# Editing a minibinder against a molybdopterin synthase sulfur carrier subunit

The target was the molybdopterin synthase sulfur carrier subunit from Solimonas.

Target sequence: MQITFEFWGALRRAAGGDERTLALPAGAGSIGDALEALADAIPALGEYLETTAVAQGDRLLLRTEELEDGMRLALLPPVAGG

Starting binder: NLFLSSKKRKRLRKLKKKLKEARKEFLKVMPSEESKETFDFLKEATIAEFEEKVLEAPSEEEFEKELKEALSEFQRKFFKFVKEQYKKAQ

Co-folded model of the target and the binder:
């Protein structure tokens, strides 16, 4: 399963780029699982992800929503600048 | 509200549970009082519109479709607000 993460704002600096595509393990089932895999791949993001919103297209997502192959997930940091 | 049967009450509880999850998650990134007020306004509007449609849902399949559409519409409306907040913060 491949997932692409798009980084907004300060997350771009922490991630070292504007986006990252990861191949996720077969057991990954939720948006939350995808975020765990991202934190493993880019440890600098780990401290930010708990307060990060996830969006697909024009919709904010819950971490409990089902992950699908080929998803493009926008990651949004807090607006108030934390 | 005159037709708050056990079935209708369970259907509403399902939507409210999902909105409660969304509140916890979305307000972590949008903690302002304006964001809380906007969330709660959109939540109440979503519940009111969903309740009307649930009265007309003839099957559990149609109910699940209406639930999914209501949640998706709420998530789109709130994300529109979120995007405007990012624009204002610049």
């Amino acid at each position: 399963m491949q997932i692409t993460f798009e980084f907004w704002g300060a997350l771009r600096r922490a991630a070292g780029g504007d986006e990252r595509t990861l191949a996720l393990p077969a057991g990954a089932g939720s948006i939350g699982d995808a975020l765990e895999a991202l934190a493993d791949a880019i440890p600098a993001l780990g401290e930010y992800l708990e307060t990060t919103a996830v969006a697909q297209g024009d919709r904010l997502l819950l971490r409990t929503e089902e992950l699908e192959d080929g998803m493009r997930l926008a990651l949004l940091p807090p607006v108030a600048g934390g | 509200n005159l037709f708050l049967s056990s079935k209708k009450r369970k259907r509403l509880r399902k939507l409210k549970k999902k909105l409660k999850e969304a509140r916890k998650e979305f307000l972590k990134v949008m903690p302002s009082e304006e964001s809380k007020e906007t969330f709660d306004f959109l939540k109440e509007a979503t519940i009111a519109e969903f309740e009307e449609k649930v009265l007309e849902a003839p099957s559990e399949e149609e109910f699940e479709k209406e639930l999914k559409e209501a949640l998706s519409e709420f998530q789109r409306k709130f994300f529109k607000f979120v995007k405007e907040q990012y624009k204002k913060a610049q």

Every structure and outcome here came from a computer prediction, not from an assay.

## Step 1: Lys18→Gln and Ala22→Ile

The starting design served as the first reference. Both replacements lay in its first helix, where Lys18 grazed the target's Leu62 and Thr64, and Ala22 just reached Leu62.

Predicted affinity went down, and the variant was set aside. Ile22 rested against Leu62, but Gln18 had no stable contact, and the binder's Val29 lost its backbone hydrogen bond to target Val79. The pair may have shifted how the helix sat, gaining one contact at the expense of another.

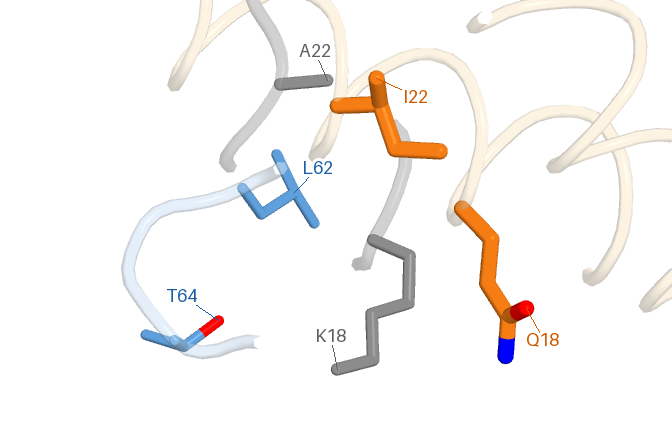
Ala22→Ile and Lys18→Gln, with old side chains in gray, new ones in orange, and target Leu62 and Thr64 in blue. Only one of the repeated predictions is pictured each time, with dashes for its possible hydrogen bonds; some don't hold up in repeat predictions, and the text doesn't count them.

## Step 2: Phe26→Met

Phe26, also in helix 1, lay against three consecutive leucines in a target loop: Leu60, Leu61 and Leu62.

Set against the reference, the methionine variant was predicted to bind more weakly, so phenylalanine stayed. Met26 touched only Leu62, and the neighboring binder residue Glu25 lost its packing against target Leu62 and Arg63 and its hydrogen bond to the Arg63 backbone. Although the binder's Val82 gained contact with Leu60, a narrow, flexible side chain probably covered this hydrophobic patch less well than a ring.

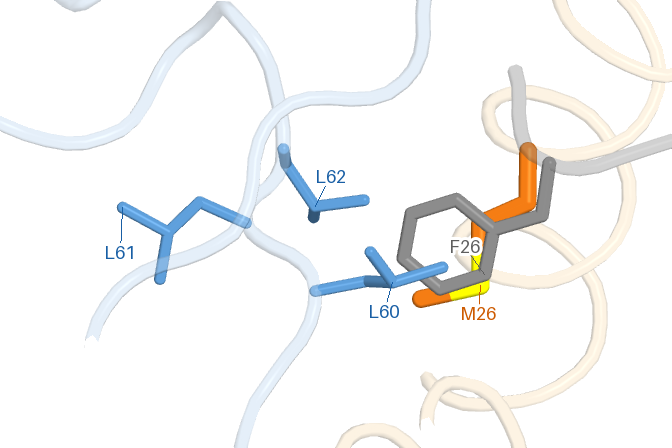
Phe26→Met beside target Leu60, Leu61 and Leu62.

## Step 3: Val54→Leu

Val54 sat in helix 2 and had no lasting contact with the target. Leucine added one carbon to the side chain.

Of the two designs, the better predicted binder was the variant, which became the reference. Leu54 did not engage the target either, so the contacts offered no explanation. Better packing within the binder was one possibility.

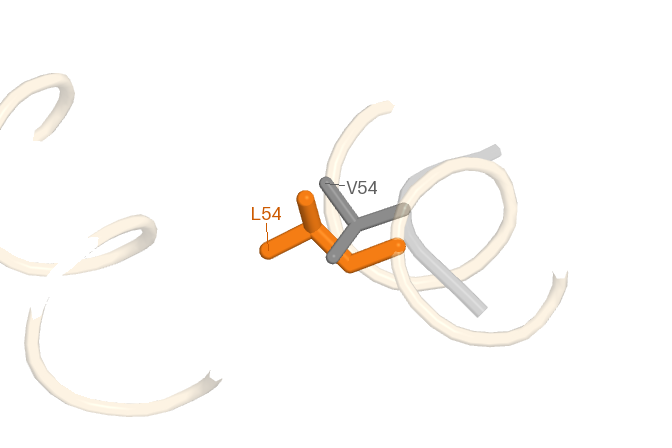
Val54→Leu, with no target residue near enough to draw.

## Step 4: Phe26→Tyr, Gln75→Asn and Arg76→Met

While Phe26 covered the target's leucine patch, Gln75 in helix 3 lay against target Arg59 and Leu60 and hydrogen-bonded to Arg59, Glu65 and the Leu60 backbone. Its neighbor Arg76 leaned on target Asp58 and Arg59.

With these replacements, the binder was expected to bind far less strongly, and none was kept. Tyr26 lost Leu61, Asn75 held only Leu60, and Met76 held only Asp58. Asparagine is one carbon shorter than glutamine and may have been unable to span the same polar partners, but three simultaneous changes left the blame unassigned.

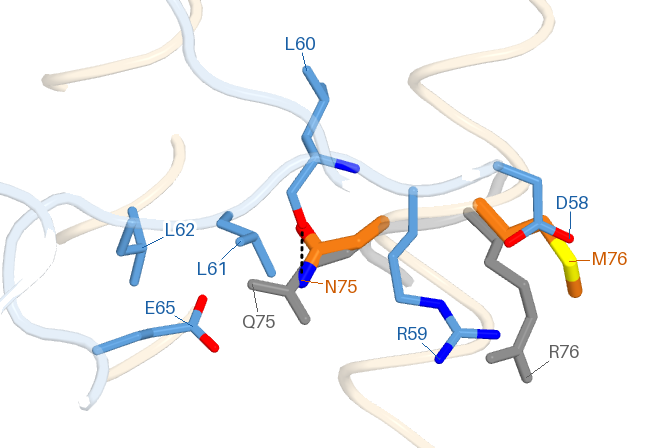
Gln75→Asn and Arg76→Met, with target Asp58 through Leu62 and Glu65.

## Step 5: Ala57→Asp, Leu71→Arg and Gln75→Arg

Neither Ala57, in a binder loop, nor Leu71, in helix 3, touched the target consistently. Gln75 made its hydrogen bonds to target Arg59, Leu60 and Glu65.

Computed affinity fell sharply, and the reference stood. The variant could not be placed reliably on the target, so there were no new contacts to interpret. Two long, positive side chains near target Arg59 might have caused crowding or repulsion, or the replacements might have disturbed the binder's fold.

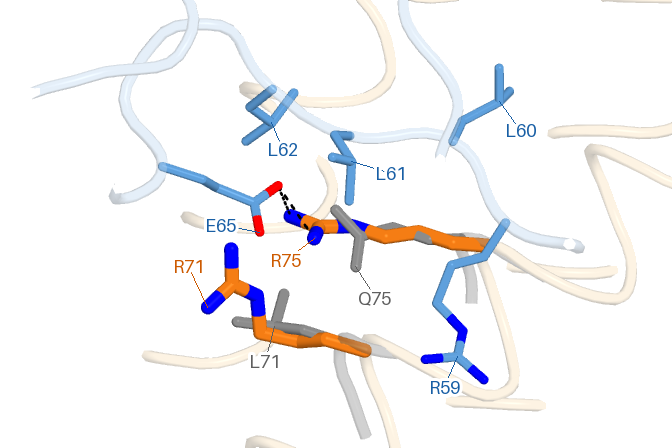
Gln75→Arg and Leu71→Arg, with target Arg59 through Leu62 and Glu65.

## Step 6: Ser72→Asp and Gln75→Asn

Ser72 lay one helical turn from the hydrogen-bonding Gln75 and only brushed target Arg59.

Compared with the reference, this variant was predicted to bind much more weakly and was dropped. Asp72 formed a salt bridge with Arg59, but Asn75 lacked the hydrogen bonds to Arg59 and Glu65. In helix 1, Glu25 lost some of its hold on target Arg63, and Phe26 lost target Leu61. Exposed salt bridges often contribute little because water competes for both charges, and this one apparently did not offset the losses.

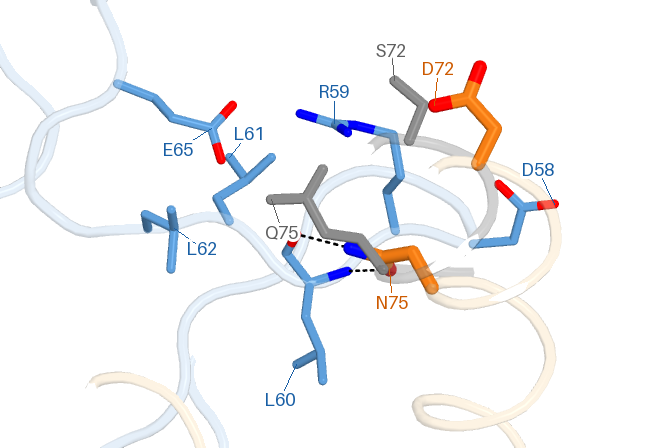
Gln75→Asn and Ser72→Asp, with target Asp58 through Leu62 and Glu65.

## Step 7: Met30→Val and Val82→Trp

Met30, in the loop after helix 1, rested on target Val79. Val82, in helix 3, made glancing contact with target Leu60.

Neither design emerged as the better predicted binder, so the reference was retained. Val30 still met Val79, and Trp82 reached target Trp8, Leu76 and Val79. However, the binder's Tyr86 lost its contact with Leu76 and its hydrogen bond to the backbone of target Pro77. The large new ring may simply have taken over surface that Tyr86 already used.

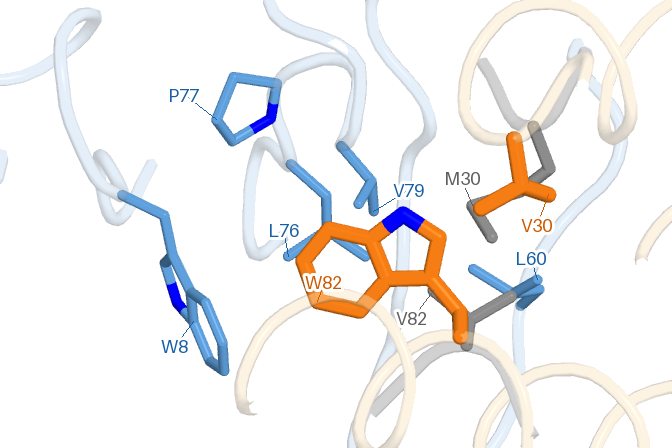
Val82→Trp and Met30→Val among target Trp8, Leu60, Leu76, Pro77 and Val79.

## Step 8: Gln75→Gly

This replacement removed the side chain that linked helix 3 to target Arg59, Leu60 and Glu65.

Edited this way, the binder was expected to hold the target far less strongly, and Gln75 stayed. Gly75 made only a backbone hydrogen bond with Leu60. The binder's Ser72 picked up packing and a hydrogen bond with Arg59, while Glu25 lost its salt bridge to target Arg63. As a lone change, this suggested that the glutamine's polar network mattered in this reference, though glycine's tendency to loosen helices could also have contributed.

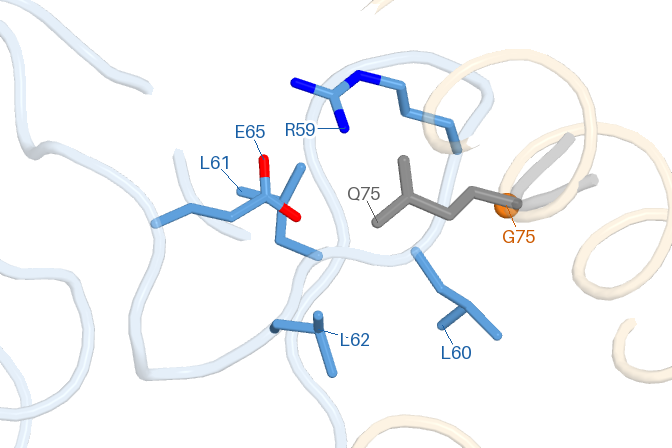
Gln75→Gly facing target Arg59 through Leu62 and Glu65.

## Step 9: Phe26→Trp

The ring of Phe26, which covered target Leu60, Leu61 and Leu62, was exchanged for a larger aromatic group.

Predicted affinity dropped steeply, leaving the reference unchanged. No trustworthy bound arrangement emerged, so contacts could not explain the result. This particular binder may have had trouble accommodating the extra bulk.

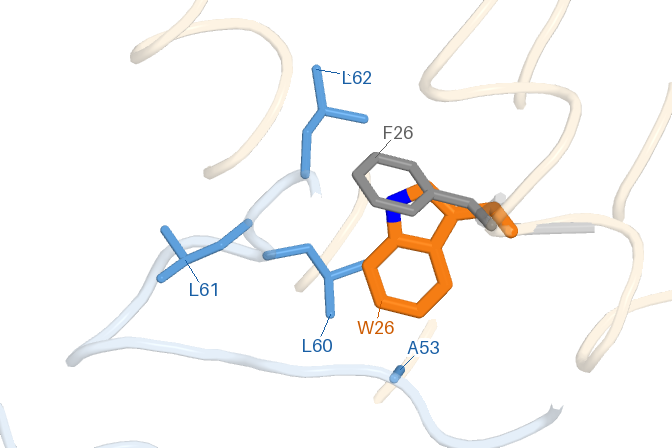
Phe26→Trp, with the variant laid onto the earlier design's pose beside target Ala53, Leu60, Leu61 and Leu62.

## Step 10: Phe41→Lys, Leu54→Gly and Glu69→Lys

Phe41 and Leu54 belonged to helix 2, and Glu69 to helix 3. None had a persistent partner on the target.

Against the reference, the variant was modelled as a much weaker binder and was discarded. The new residues also stayed off the target, yet binder Val29 lost its packing against target Thr52, as did Arg76 against target Arg59. Removing two hydrophobic side chains and putting glycine into a helix plausibly unsettled the scaffold that positioned the contact residues.

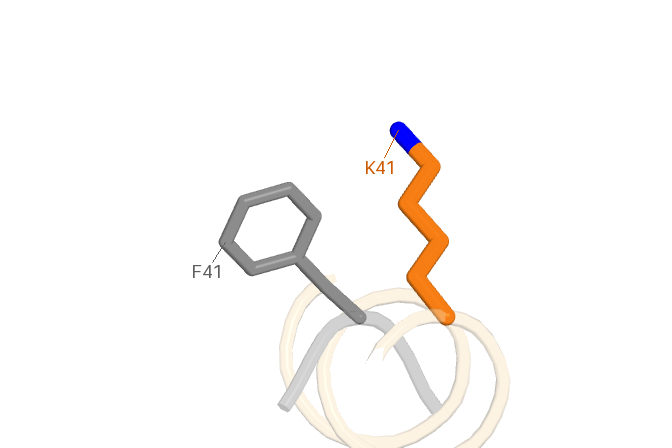
Phe41→Lys, with the old binder laid onto the new pose and no target residue close enough to show.

## Step 11: Glu62→Asp

The binder's Glu62, in helix 3, made no regular contact with the target. Aspartate offered the same charge on a shorter side chain.

The prediction favored neither design, and Glu62 was kept. Asp62 likewise found no target partner, as might be expected of a conservative change away from the interface.

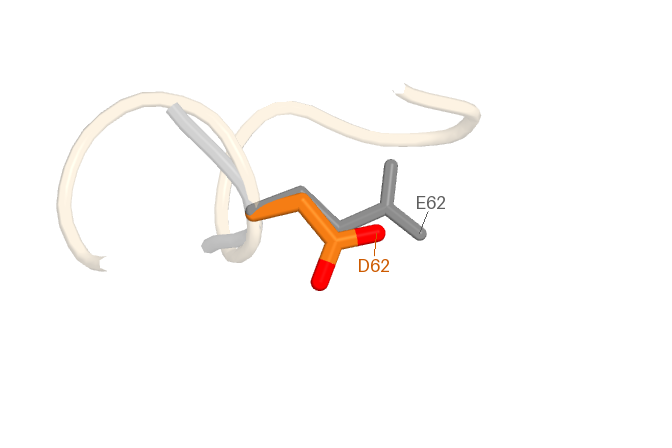
Glu62→Asp, with no target residue within drawing distance.

## Step 12: Ser72→Gly and Gln75→Gly

Two helix 3 side chains were removed: Ser72, which skimmed target Arg59, and Gln75, which bonded to Arg59, Leu60 and Glu65.

With both glycines, the binder was predicted to bind far less strongly, and the reference held. Gly72 still grazed Arg59, and Gly75 made just a backbone hydrogen bond to Leu60. The binder's Phe79 gained contact with target Trp8, which seemingly did not make up for the missing polar bonds and a more flexible helix.

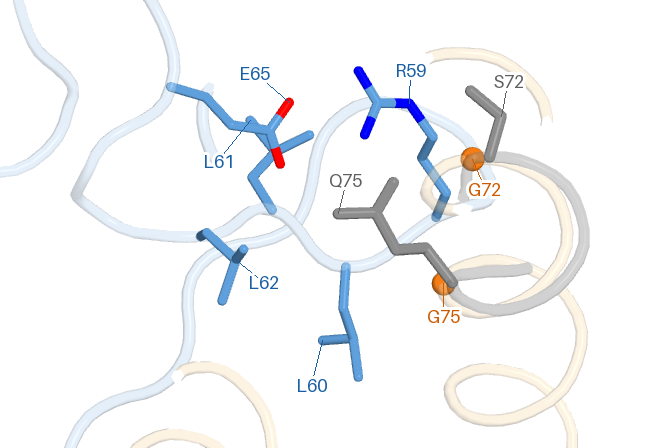
Gln75→Gly and Ser72→Gly, with target Arg59 through Leu62 and Glu65.

## Step 13: Lys18→Leu, Lys28→Ala and Leu55→Lys

In helix 1, Lys18 lightly touched target Leu62 and Thr64, and Lys28 brushed target Glu50. Leu55, in helix 2, had no sustained target contact.

Predicted affinity went up, and all three replacements entered the reference. Leu18 grazed Leu62, Ala28 grazed target Thr51 and Pro78, and Lys55 stayed off the interface. The binder's Val29 gained packing against target Pro77. Trading two long, charged side chains for nonpolar ones may have let helix 1 settle more snugly, although no single replacement could be credited.

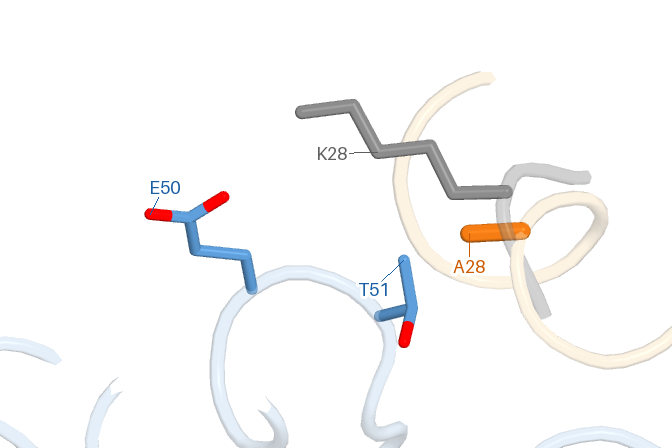
Lys28→Ala near target Glu50 and Thr51.

## Step 14: Phe26→Trp and Gln75→Gly

In the new reference, Phe26 still covered the three target leucines, and Gln75 still bonded to target Arg59, Leu60 and Glu65.

Variant and reference were predicted to bind about equally, so the pair was not adopted. Trp26 covered all three leucines and added a hydrogen bond to the Leu61 backbone, while Gly75 made a backbone bond to Leu60. Binder Leu71 and Ser72 gained packing against target Leu62 and Arg59, respectively.

Each replacement alone had been very costly in the previous reference. The added contacts may have compensated for the glutamine, or the changes from step 13 may have made the binder more tolerant.

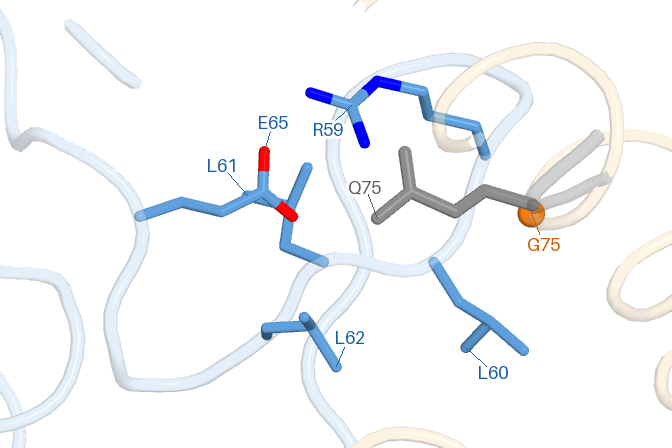
Gln75→Gly beside target Arg59 through Leu62 and Glu65.

## Step 15: Phe26→Trp

Here only Phe26, on target Leu60, Leu61 and Leu62, was replaced, with Gln75 left in place.

Of the two, neither was the stronger predicted binder, and Phe26 remained. Trp26 again covered the leucines and bonded to the Leu61 backbone, with no evident net benefit. The contrast with step 9 indicated that the effect of tryptophan depended on the rest of the binder, which differed only at positions 18, 28 and 55.

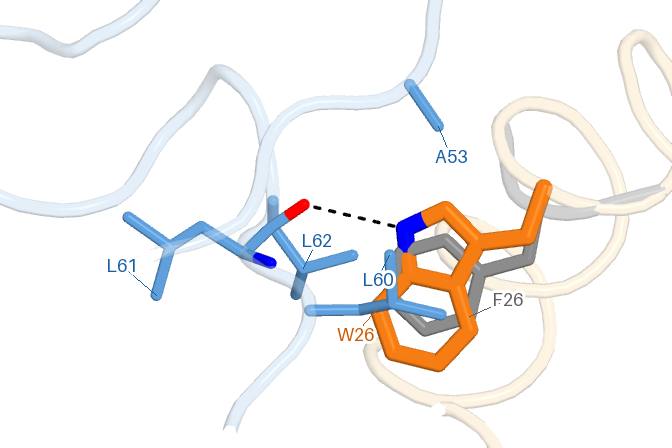
Phe26→Trp with target Ala53, Leu60, Leu61 and Leu62.

## Step 16: Met30→Val and Gln85→Glu

The binder's loop residue Met30 lay against target Val79, which Gln85 in helix 3 only just reached.

Given these replacements, the binder was expected to bind more strongly, and the variant became the reference. Val30 and Glu85 each touched Val79 only lightly. Binder Ala28 settled against target Thr51, while Phe78 lost its packing against target Leu60. These small shifts did not clearly explain the gain. Val30 had also appeared in the tie at step 7, but neither replacement was tested alone.

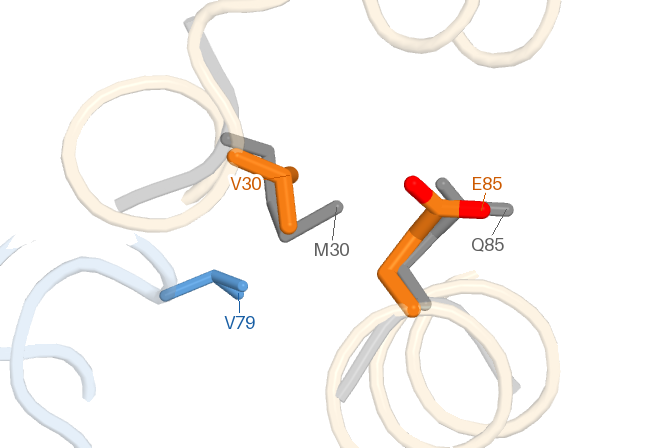
Met30→Val and Gln85→Glu around target Val79.

## The final design and what the target wants

The best design came from step 16 and was predicted to bind far better than the start, with a confidently modelled interface. It carried Lys18→Leu, Lys28→Ala, Met30→Val, Val54→Leu, Leu55→Lys and Gln85→Glu.

Final binder: NLFLSSKKRKRLRKLKKLLKEARKEFLAVVPSEESKETFDFLKEATIAEFEEKLKEAPSEEEFEKELKEALSEFQRKFFKFVKEEYKKAQ

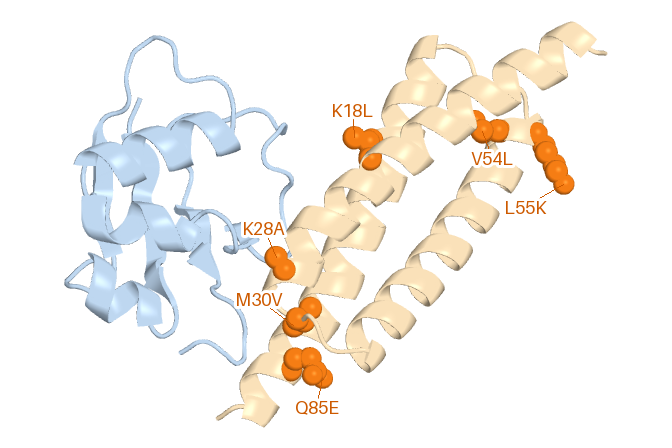
The whole final complex, with the target in pale blue, the binder in pale orange, and side chains that differ from the start as orange spheres.

The predictions favored hydrophobic cover for the target's Leu60 to Leu62 loop, with an aromatic ring at binder position 26 supported by Leu18 and Leu71. Phenylalanine was the dependable ring, as tryptophan matched it in only one background. The binder's Phe79 spanned target Ala55, Asp58 to Leu60, and Leu76. Its compact Val29 and aromatic Tyr86 combined packing with hydrogen bonds to the target backbone at Val79 and Pro77, respectively.

Among the binder's polar residues, the favored designs kept Gln75 reaching target Arg59, Leu60 and Glu65, acidic Glu25 paired with target Arg63, and Arg76 lying along target Asp58 and Arg59.

The predictions argued against methionine at position 26, against stripping hydrophobic residues from positions 41 and 54 together, and against replacing Gln75, whose loss was tolerated only alongside Trp26 in a later reference. They favored keeping the central contacts while adjusting the rim and scaffold, where every accepted replacement lay.